The binder covers a mostly helical surface of a putative adenylate kinase from Archaea, where a tryptophan and several smaller nonpolar side chains lie among glutamates.

Target sequence: MEERYVLAVSGTPGTGKTTVCDVLEALGWKVLSLEDLASEHGCLEEVDANDGAAPIDIHRLAEAWEAPKNGRHVVDGHLAHFLDVDGVVLLRCPPTSLRERLQQRGYSEAKIRANVEWEMTSGHWAELLEFEIDLPIIEFNTASMSIEALAEAIVAWCNDGLPSVELIHQASEAIDWLGESLN

Starting sequence of the 65-residue minibinder: MLDFEEVIEDLGEEASKDEELAKEYNKFYKDLYSKYPDPEKATDEERKDIALRIGFFYVLIREFQ

Predicted structure:
């Protein structure tokens, strides 16, 4: 009998969340869209006229949502780590690559800058620490590996039982884009 | 590469849109520069702390909107 896993696939827009989830779906995982879950639970807020996006009331969604009890599932969304999941796949992307990808999506310069600054300053790690989301976390630089290798690593991580260390230790070892810019 | 002072100024601009956030920004700014008077001369370990402080303020911005 296959073990149950529910994983959050999180990261800044443009890091490759949906692409990774598509590969996992081909491997038999069920993909849940965070936006769809929020819609189904009445957790989408009013559309921001300047942004065109509907913010998610993630804290209310996290209280309302019941994780699947069987099978292998991933939740695709930049706030999925707030949900009742077994582990978090955190996707990172070099800021210069991220800017290019967001430009191709047609984001405004203000939106691009906000997302790039969030990624540059490790915003997701700050969020995990602030809300004390002490789950197994695996972090990937999506510019340094193929999507297939990334999906294989996620499956291997599950097969190993989601090995992890304490949140503060994981954060201290996290990818640090600013540490590479000495000059 | 993004320098810290530019990011800190961007945070201030965003925070100025909301009176409560502006108060939190002033506290963040004062605390940061009290500990790191010249963030651009920070050691590698100090840069991690500066980045984390900036990240926490971004989390606060997102919680307001």
């Amino acid at each position: 009998m296959e073990e149950r896993y529910v994983l959050a696939v999180s990261g800044t827009p443009g890091t490759g969340k949906t692409t990774v989830c598509d590969v996992l779906e081909a491997l038999g995982w069920k993909v849940l869209s965070l936006e769809d879950l929020a819609s189904e639970h009445g957790c989408l807020e009013e559309v921001d006229a300047n942004d065109g996006a509907a913010p998610i009331d993630i804290h209310r969604l996290a209280e309302a949502w019941e994780a699947p009890k069987n099978g292998r599932h991933v939740v695709d969304g930049h706030l999925a780590h707030f949900l009742d999941v077994d582990g978090v796949v955190l996707l990172r992307c070099p800021p210069t690559s991220l800017r290019e990808r967001l430009q191709q999506r047609g984001y405004s310069e203000a939106k691009i800058r906000a997302n790039v600054e969030w990624e540059m300053t490790s915003g997701h790690w700050a969020e995990l620490l602030e809300f004390e989301i002490d789950l197994p976390i695996i972090e990937f630089n999506t510019a340094s590996m193929s999507i297939e290798a990334l999906a294989e690593a996620i499956v291997a991580w599950c097969n190993d039982g989601l090995p992890s260390v304490e949140l503060i230790h994981q954060a201290s070892e996290a990818i640090d884009w600013l540490g590479e810019s000495l000059n | 590469m993004l320098d810290f002072e530019e990011v800190i100024e961007d945070l201030g601009e965003e925070a100025s849109k909301d009176e409560e956030l502006a108060k939190e920004y002033n506290k963040f700014y004062k605390d940061l520069y009290s500990k790191y008077p010249d963030p651009e001369k920070a050691t590698d370990e100090e840069r991690k702390d500066i980045a984390l402080r900036i990240g926490f303020f971004y989390v606060l911005i997102r919680e307001f909107q």

All structures and binding effects described here, however plausible, are computed rather than measured. Each variant is made from and compared with the incumbent, the best design so far.

The first variant changes Val59 to Trp and Glu63 to Tyr in the binder's third helix. Val59 rests against target Trp118, Ala126 and Glu127, while Glu63 hydrogen-bonds to target His59 and touches Phe131. Together the changes are expected to hurt badly. No reliable bound arrangement emerges; crowding by the rings or loss of the hydrogen bond could be responsible.

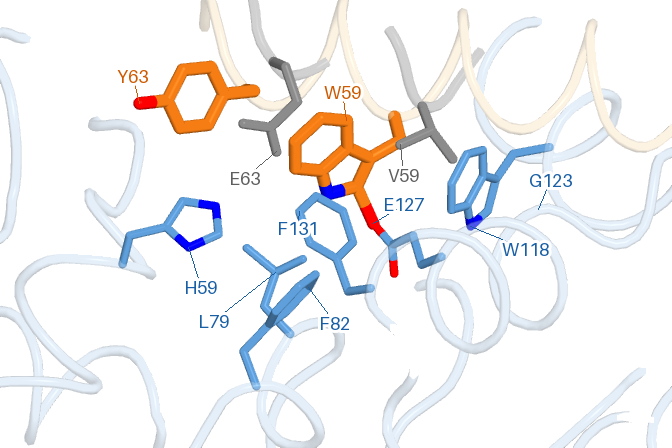
Val59 to Trp and Glu63 to Tyr, with old side chains gray, new ones orange and target residues, including His59, Trp118 and Phe131, blue. Throughout, dashed lines are the polar contacts of just the one model drawn; the text follows the consensus of the predictions, so the two can differ.

Binder Lys48 to Gln alters a third-helix residue that only grazes target Ser172 and Asp176. This is expected to hurt. The binder's placement becomes uncertain, perhaps because neutral glutamine gives up a weak attraction to the aspartate.

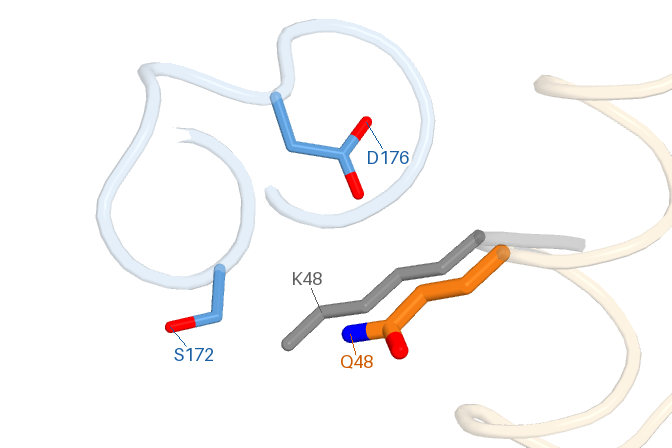
Lys48 to Gln beside target Ser172 and Asp176.

Leu2 to Phe is paired with Ala51 to Arg. Leu2, in the binder's opening loop, lies against target Glu117 and Met120, and Ala51, in the third helix, brushes target Thr121 and Leu178. The pair is expected to hurt. The new contacts cannot be assigned with confidence, and either larger side chain may fit poorly.

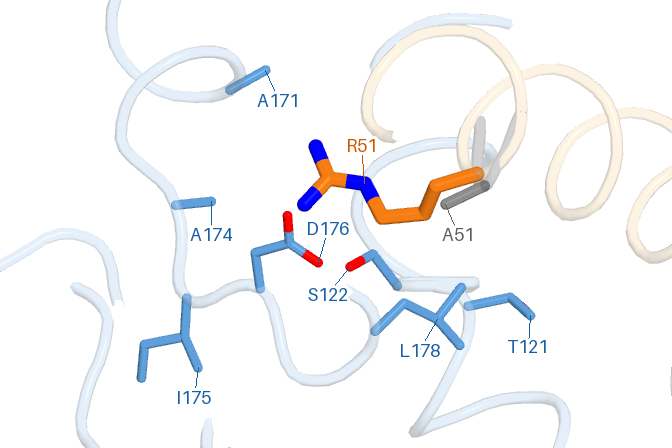
Ala51 to Arg near target Thr121, Asp176 and Leu178.

Binder Arg62, which leans on target Trp118 from the end of the third helix, changes to Lys. Although it keeps the charge, the change is expected to hurt. The complex is not dependably modelled, but arginine's flat guanidinium group plausibly suits the indole ring better than an amine does.

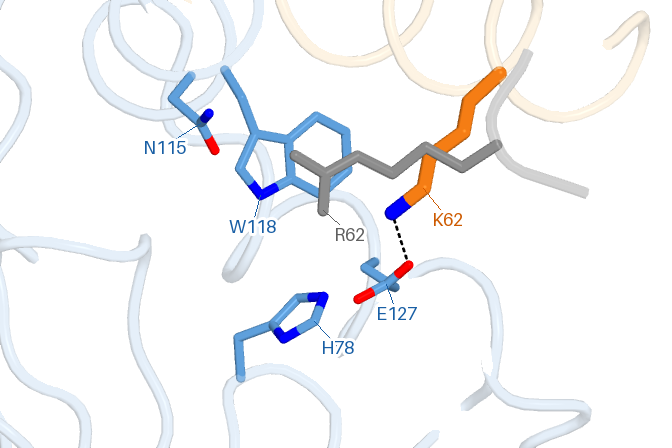
Arg62 to Lys with target His78, Trp118 and Glu127.

Binder Leu2 to Arg and Glu63 to Arg replace, respectively, the residue touching target Glu117 and Met120 and the one meeting His59 and Phe131. The combination is expected to hurt greatly, and it leaves the binding geometry unsettled. Lost nonpolar packing or a lost hydrogen-bond acceptor may contribute, but the two cannot be separated.

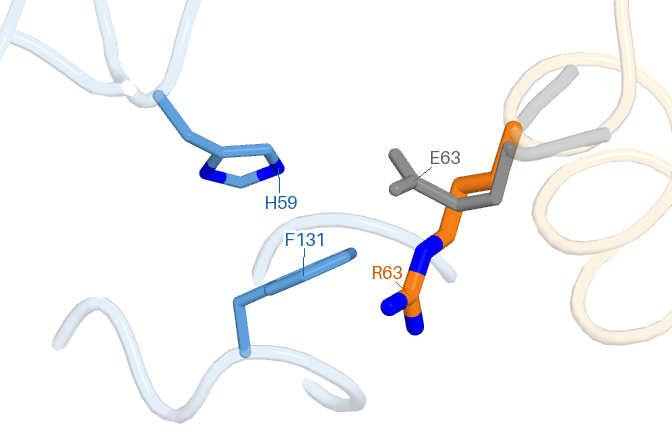
Glu63 to Arg beside target His59 and Phe131.

Binder Phe4 to Asn accompanies Tyr58 to Asp. Phe4, in the first helix, contacts target Leu178; Tyr58, in the third, lies against target Glu117 and Trp118 and hydrogen-bonds to the glutamate. These changes are expected to hurt severely. No trustworthy placement results. Both remove aromatic packing, and Asp58 may also repel the glutamate, so neither can be blamed alone.

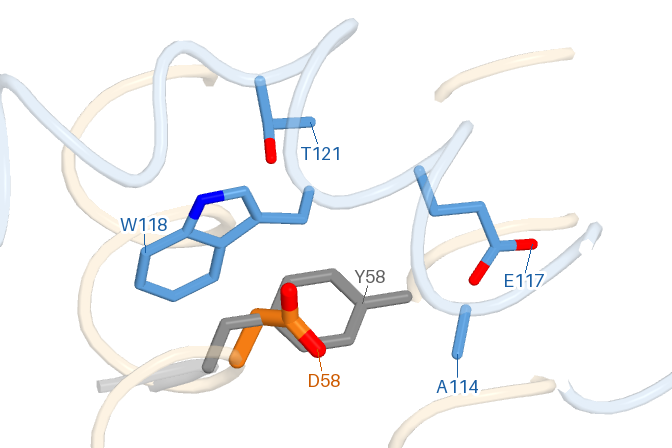
Tyr58 to Asp, overlaid on the incumbent's pose, near target Glu117 and Trp118.

In the binder's third helix, Gly55 to Ala is combined with Phe56 to Met. Gly55 skims target Trp118, Thr121 and Ala126, and Phe56 covers Ala126, Leu129 and Glu130. The variant is expected to hurt by a wide margin. Its contacts are uncertain; the added methyl could hold the helix off the target, or methionine could cover less surface than the ring.

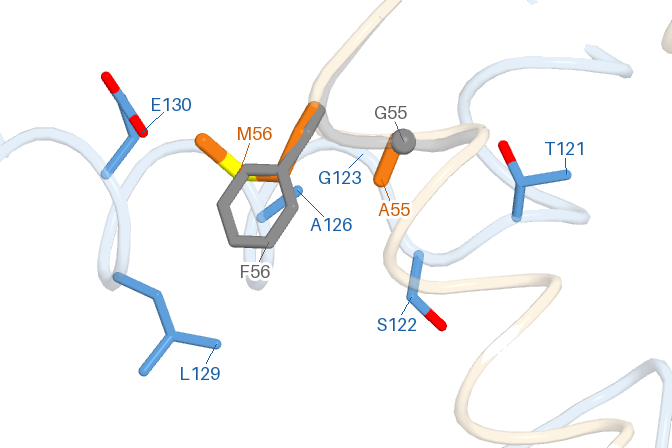
Gly55 to Ala and Phe56 to Met, overlaid on the incumbent's pose, near target Thr121, Ala126 and Leu129.

Binder Val59 to Leu lengthens the side chain seated among target Trp118, Ala126 and Glu127. It is expected to hurt, so the starting design remains the incumbent. No convincing complex is predicted. Taken with the tryptophan variant, this suggests limited room here.

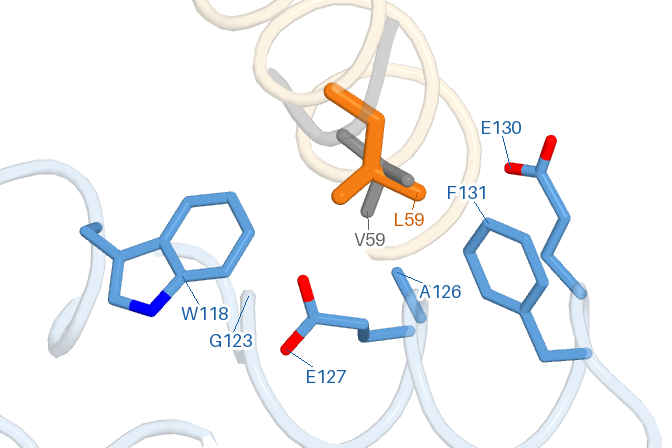
Val59 to Leu among target Trp118, Ala126 and Glu127.

Binder Tyr58 to Lys replaces the ring that touches target Trp118 and donates a hydrogen bond to Glu117. This change is expected to help and is carried forward. Lysine lies against both residues and forms a salt bridge with Glu117, a charge pairing that probably explains the gain. Elsewhere, binder Ala51 and Glu63 settle against target Thr121 and His59 respectively, while binder Val7 and Asp10 lose their packing against Glu117.

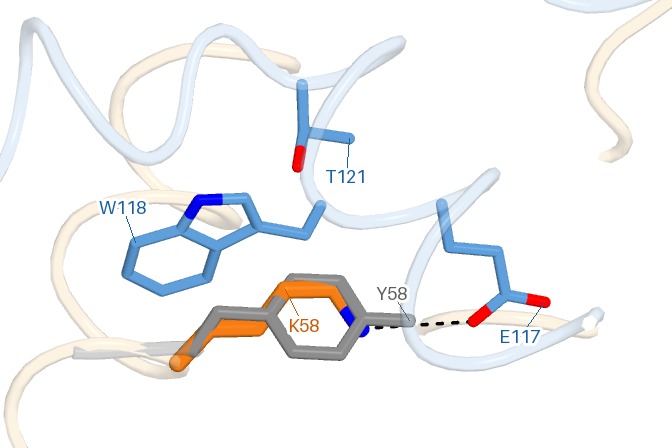
Tyr58 to Lys with target Glu117, Trp118 and Thr121.

Binder Ile54, which meets target Thr121 from the third helix, changes to Leu. The swap is expected to hurt considerably. Leucine still reaches Thr121 and binder Val7 regains target Glu117, but binder Leu2 and Ala51 lose contact with target Leu178 and Thr121. The different branching may shift how the binder sits.

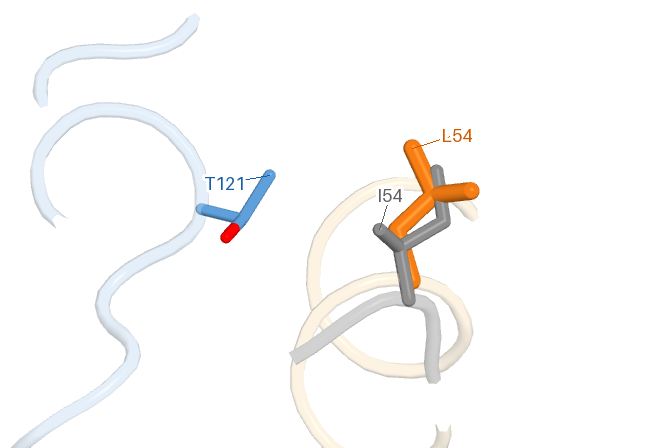
Ile54 to Leu beside target Thr121.

Binder Arg47 to Leu alters a third-helix residue that, in the incumbent, makes only glancing contact with target Leu178. It is expected to hurt badly. Leucine is just as peripheral, and binder Lys58 loses its packing against target Glu117. Removing a positive charge near an acidic surface may matter, though the local contacts explain little.

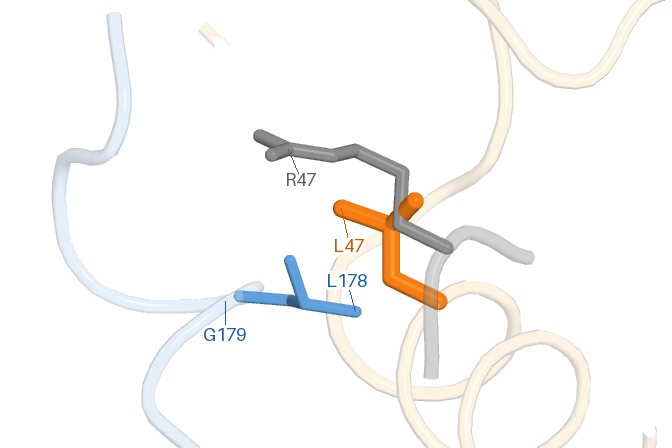
Arg47 to Leu near target Leu178 and Gly179.

Tyr29 to Glu falls in the binder's second helix, where the tyrosine has no lasting contact with the target. The change is expected to help, and it joins Lys58 in the incumbent. Glu29 also stays clear of the target. Binder Asp10 no longer sits close to the like charge of target Glu117, which may ease repulsion, but no direct contact accounts for the gain.

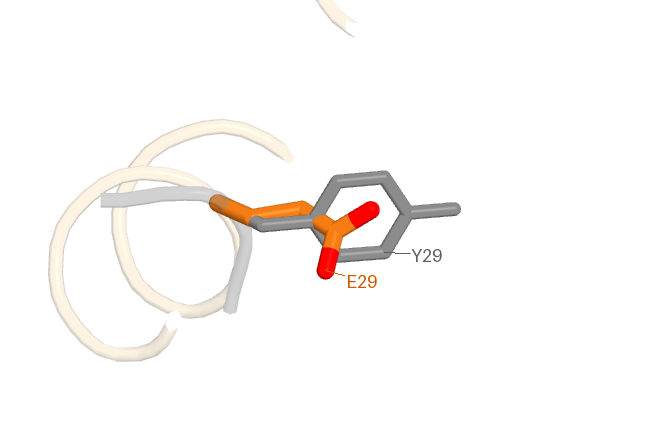
Tyr29 to Glu, with no target residue near enough to draw.

Binder Asp44, early in the third helix and just within reach of target Glu180, changes to Trp. This is expected to hurt greatly. The binder can no longer be placed reliably, and so slight an original contact does not explain why.

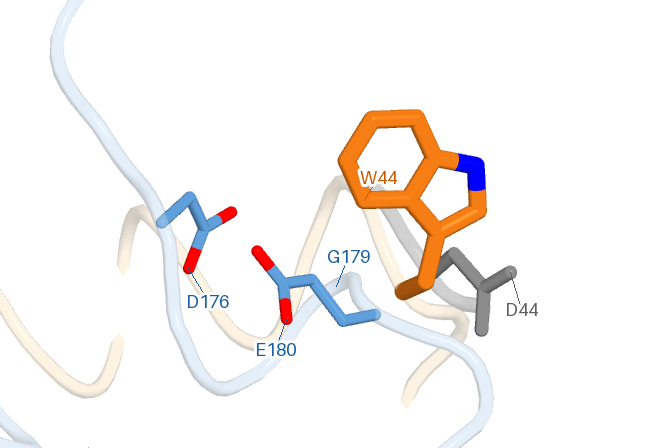
Asp44 to Trp near target Asp176, Gly179 and Glu180.

Binder Ile54 to Leu is now made alongside Glu29, with the isoleucine again resting on target Thr121. Here too it is expected to hurt severely. Leucine keeps that contact, but binder Glu63 loses its hydrogen bond and packing with target His59, and binder Asp10 returns against target Glu117. Those indirect shifts may be the cost.

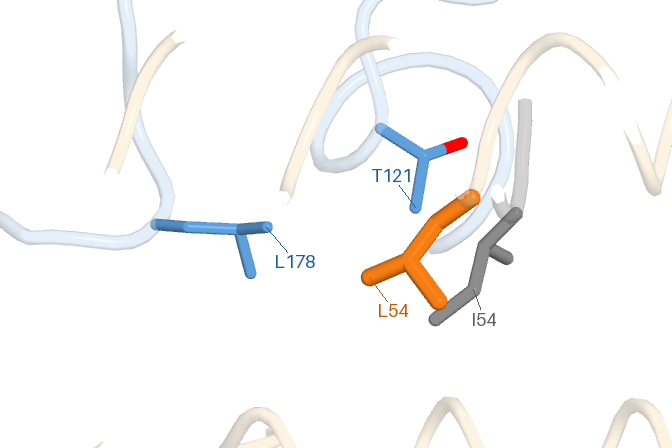
Ile54 to Leu with target Thr121 and Leu178.

Binder Arg62 to Phe substitutes an aromatic ring for the cation lying on target Trp118. The change is expected to hurt substantially, and the bound geometry is in doubt. Since neither lysine nor phenylalanine replaces it well, arginine may be favored for being both flat and charged.

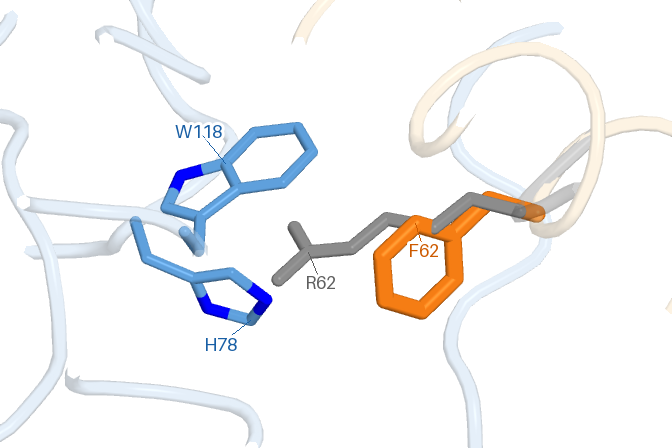
Arg62 to Phe, overlaid on the incumbent's pose, near target His78 and Trp118.

Binder Ile54 to Leu is paired with Lys58 to Phe. Ile54 touches target Thr121, while Lys58 forms a salt bridge with target Glu117 and lies along Trp118. The pair is expected to help, and both changes are kept. Leu54 retains Thr121, and Phe58 presses against Glu117 and Trp118. Binder Val7 and Asp10 regain target Glu117, bringing like charges together again, while binder Lys48 and Ala51 lose target Asp176 and Thr121. Because Leu54 alone is unfavorable in the same incumbent, Phe58 appears to drive the gain, perhaps through broader nonpolar packing. Its effect with Ile54 is untested.

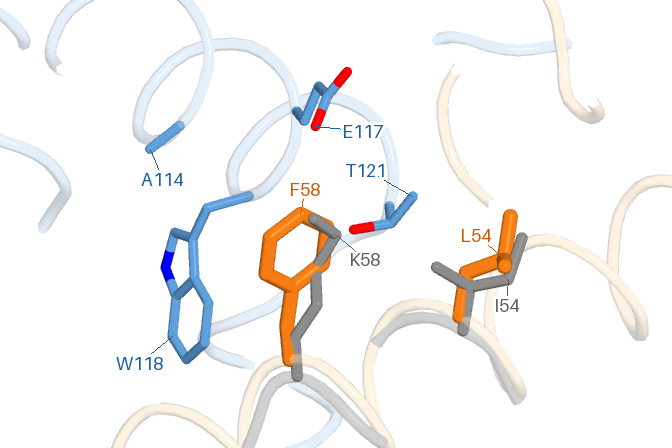
Ile54 to Leu and Lys58 to Phe with target Glu117, Trp118 and Thr121.

The best design overall carries Glu29, Leu54 and Phe58, and is predicted to bind far better than the start.

Final sequence: MLDFEEVIEDLGEEASKDEELAKEYNKFEKDLYSKYPDPEKATDEERKDIALRLGFFFVLIREFQ

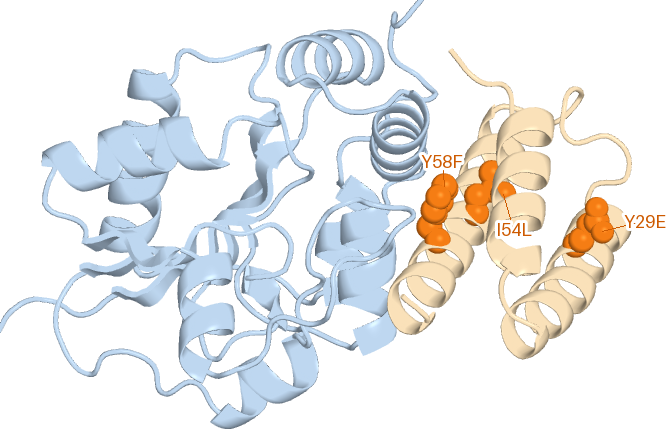
The whole final complex, with the target pale blue, the binder pale orange and the side chains that differ from the start as orange spheres.

The predictions favor a binder whose third helix covers the target from Glu117 to Phe131. On that helix they favor compact Val59, Arg62 against target Trp118, and a residue at 58 that engages both Glu117 and Trp118: lysine or, better still in the company of Leu54, phenylalanine. Binder Leu52 and Phe56 supply nonpolar cover for target Ala126 and Leu129, and binder Glu63 hydrogen-bonds to target His59. Near the binder's amino terminus, hydrophobic Leu2 and Phe4 meet target Met120 and Leu178, and acidic Glu6 and Asp10 pair with target Arg113. None of these supporting residues is tested alone. Outside the main contacts, the predictions prefer binder Glu29 and the original Asp44, Arg47 and Lys48. They disfavor a larger side chain at 59, lysine or phenylalanine at 62, and Leu54 alongside Lys58. On the weaker evidence of paired changes, they also argue against an acid at 58 and added bulk at 51 or 55.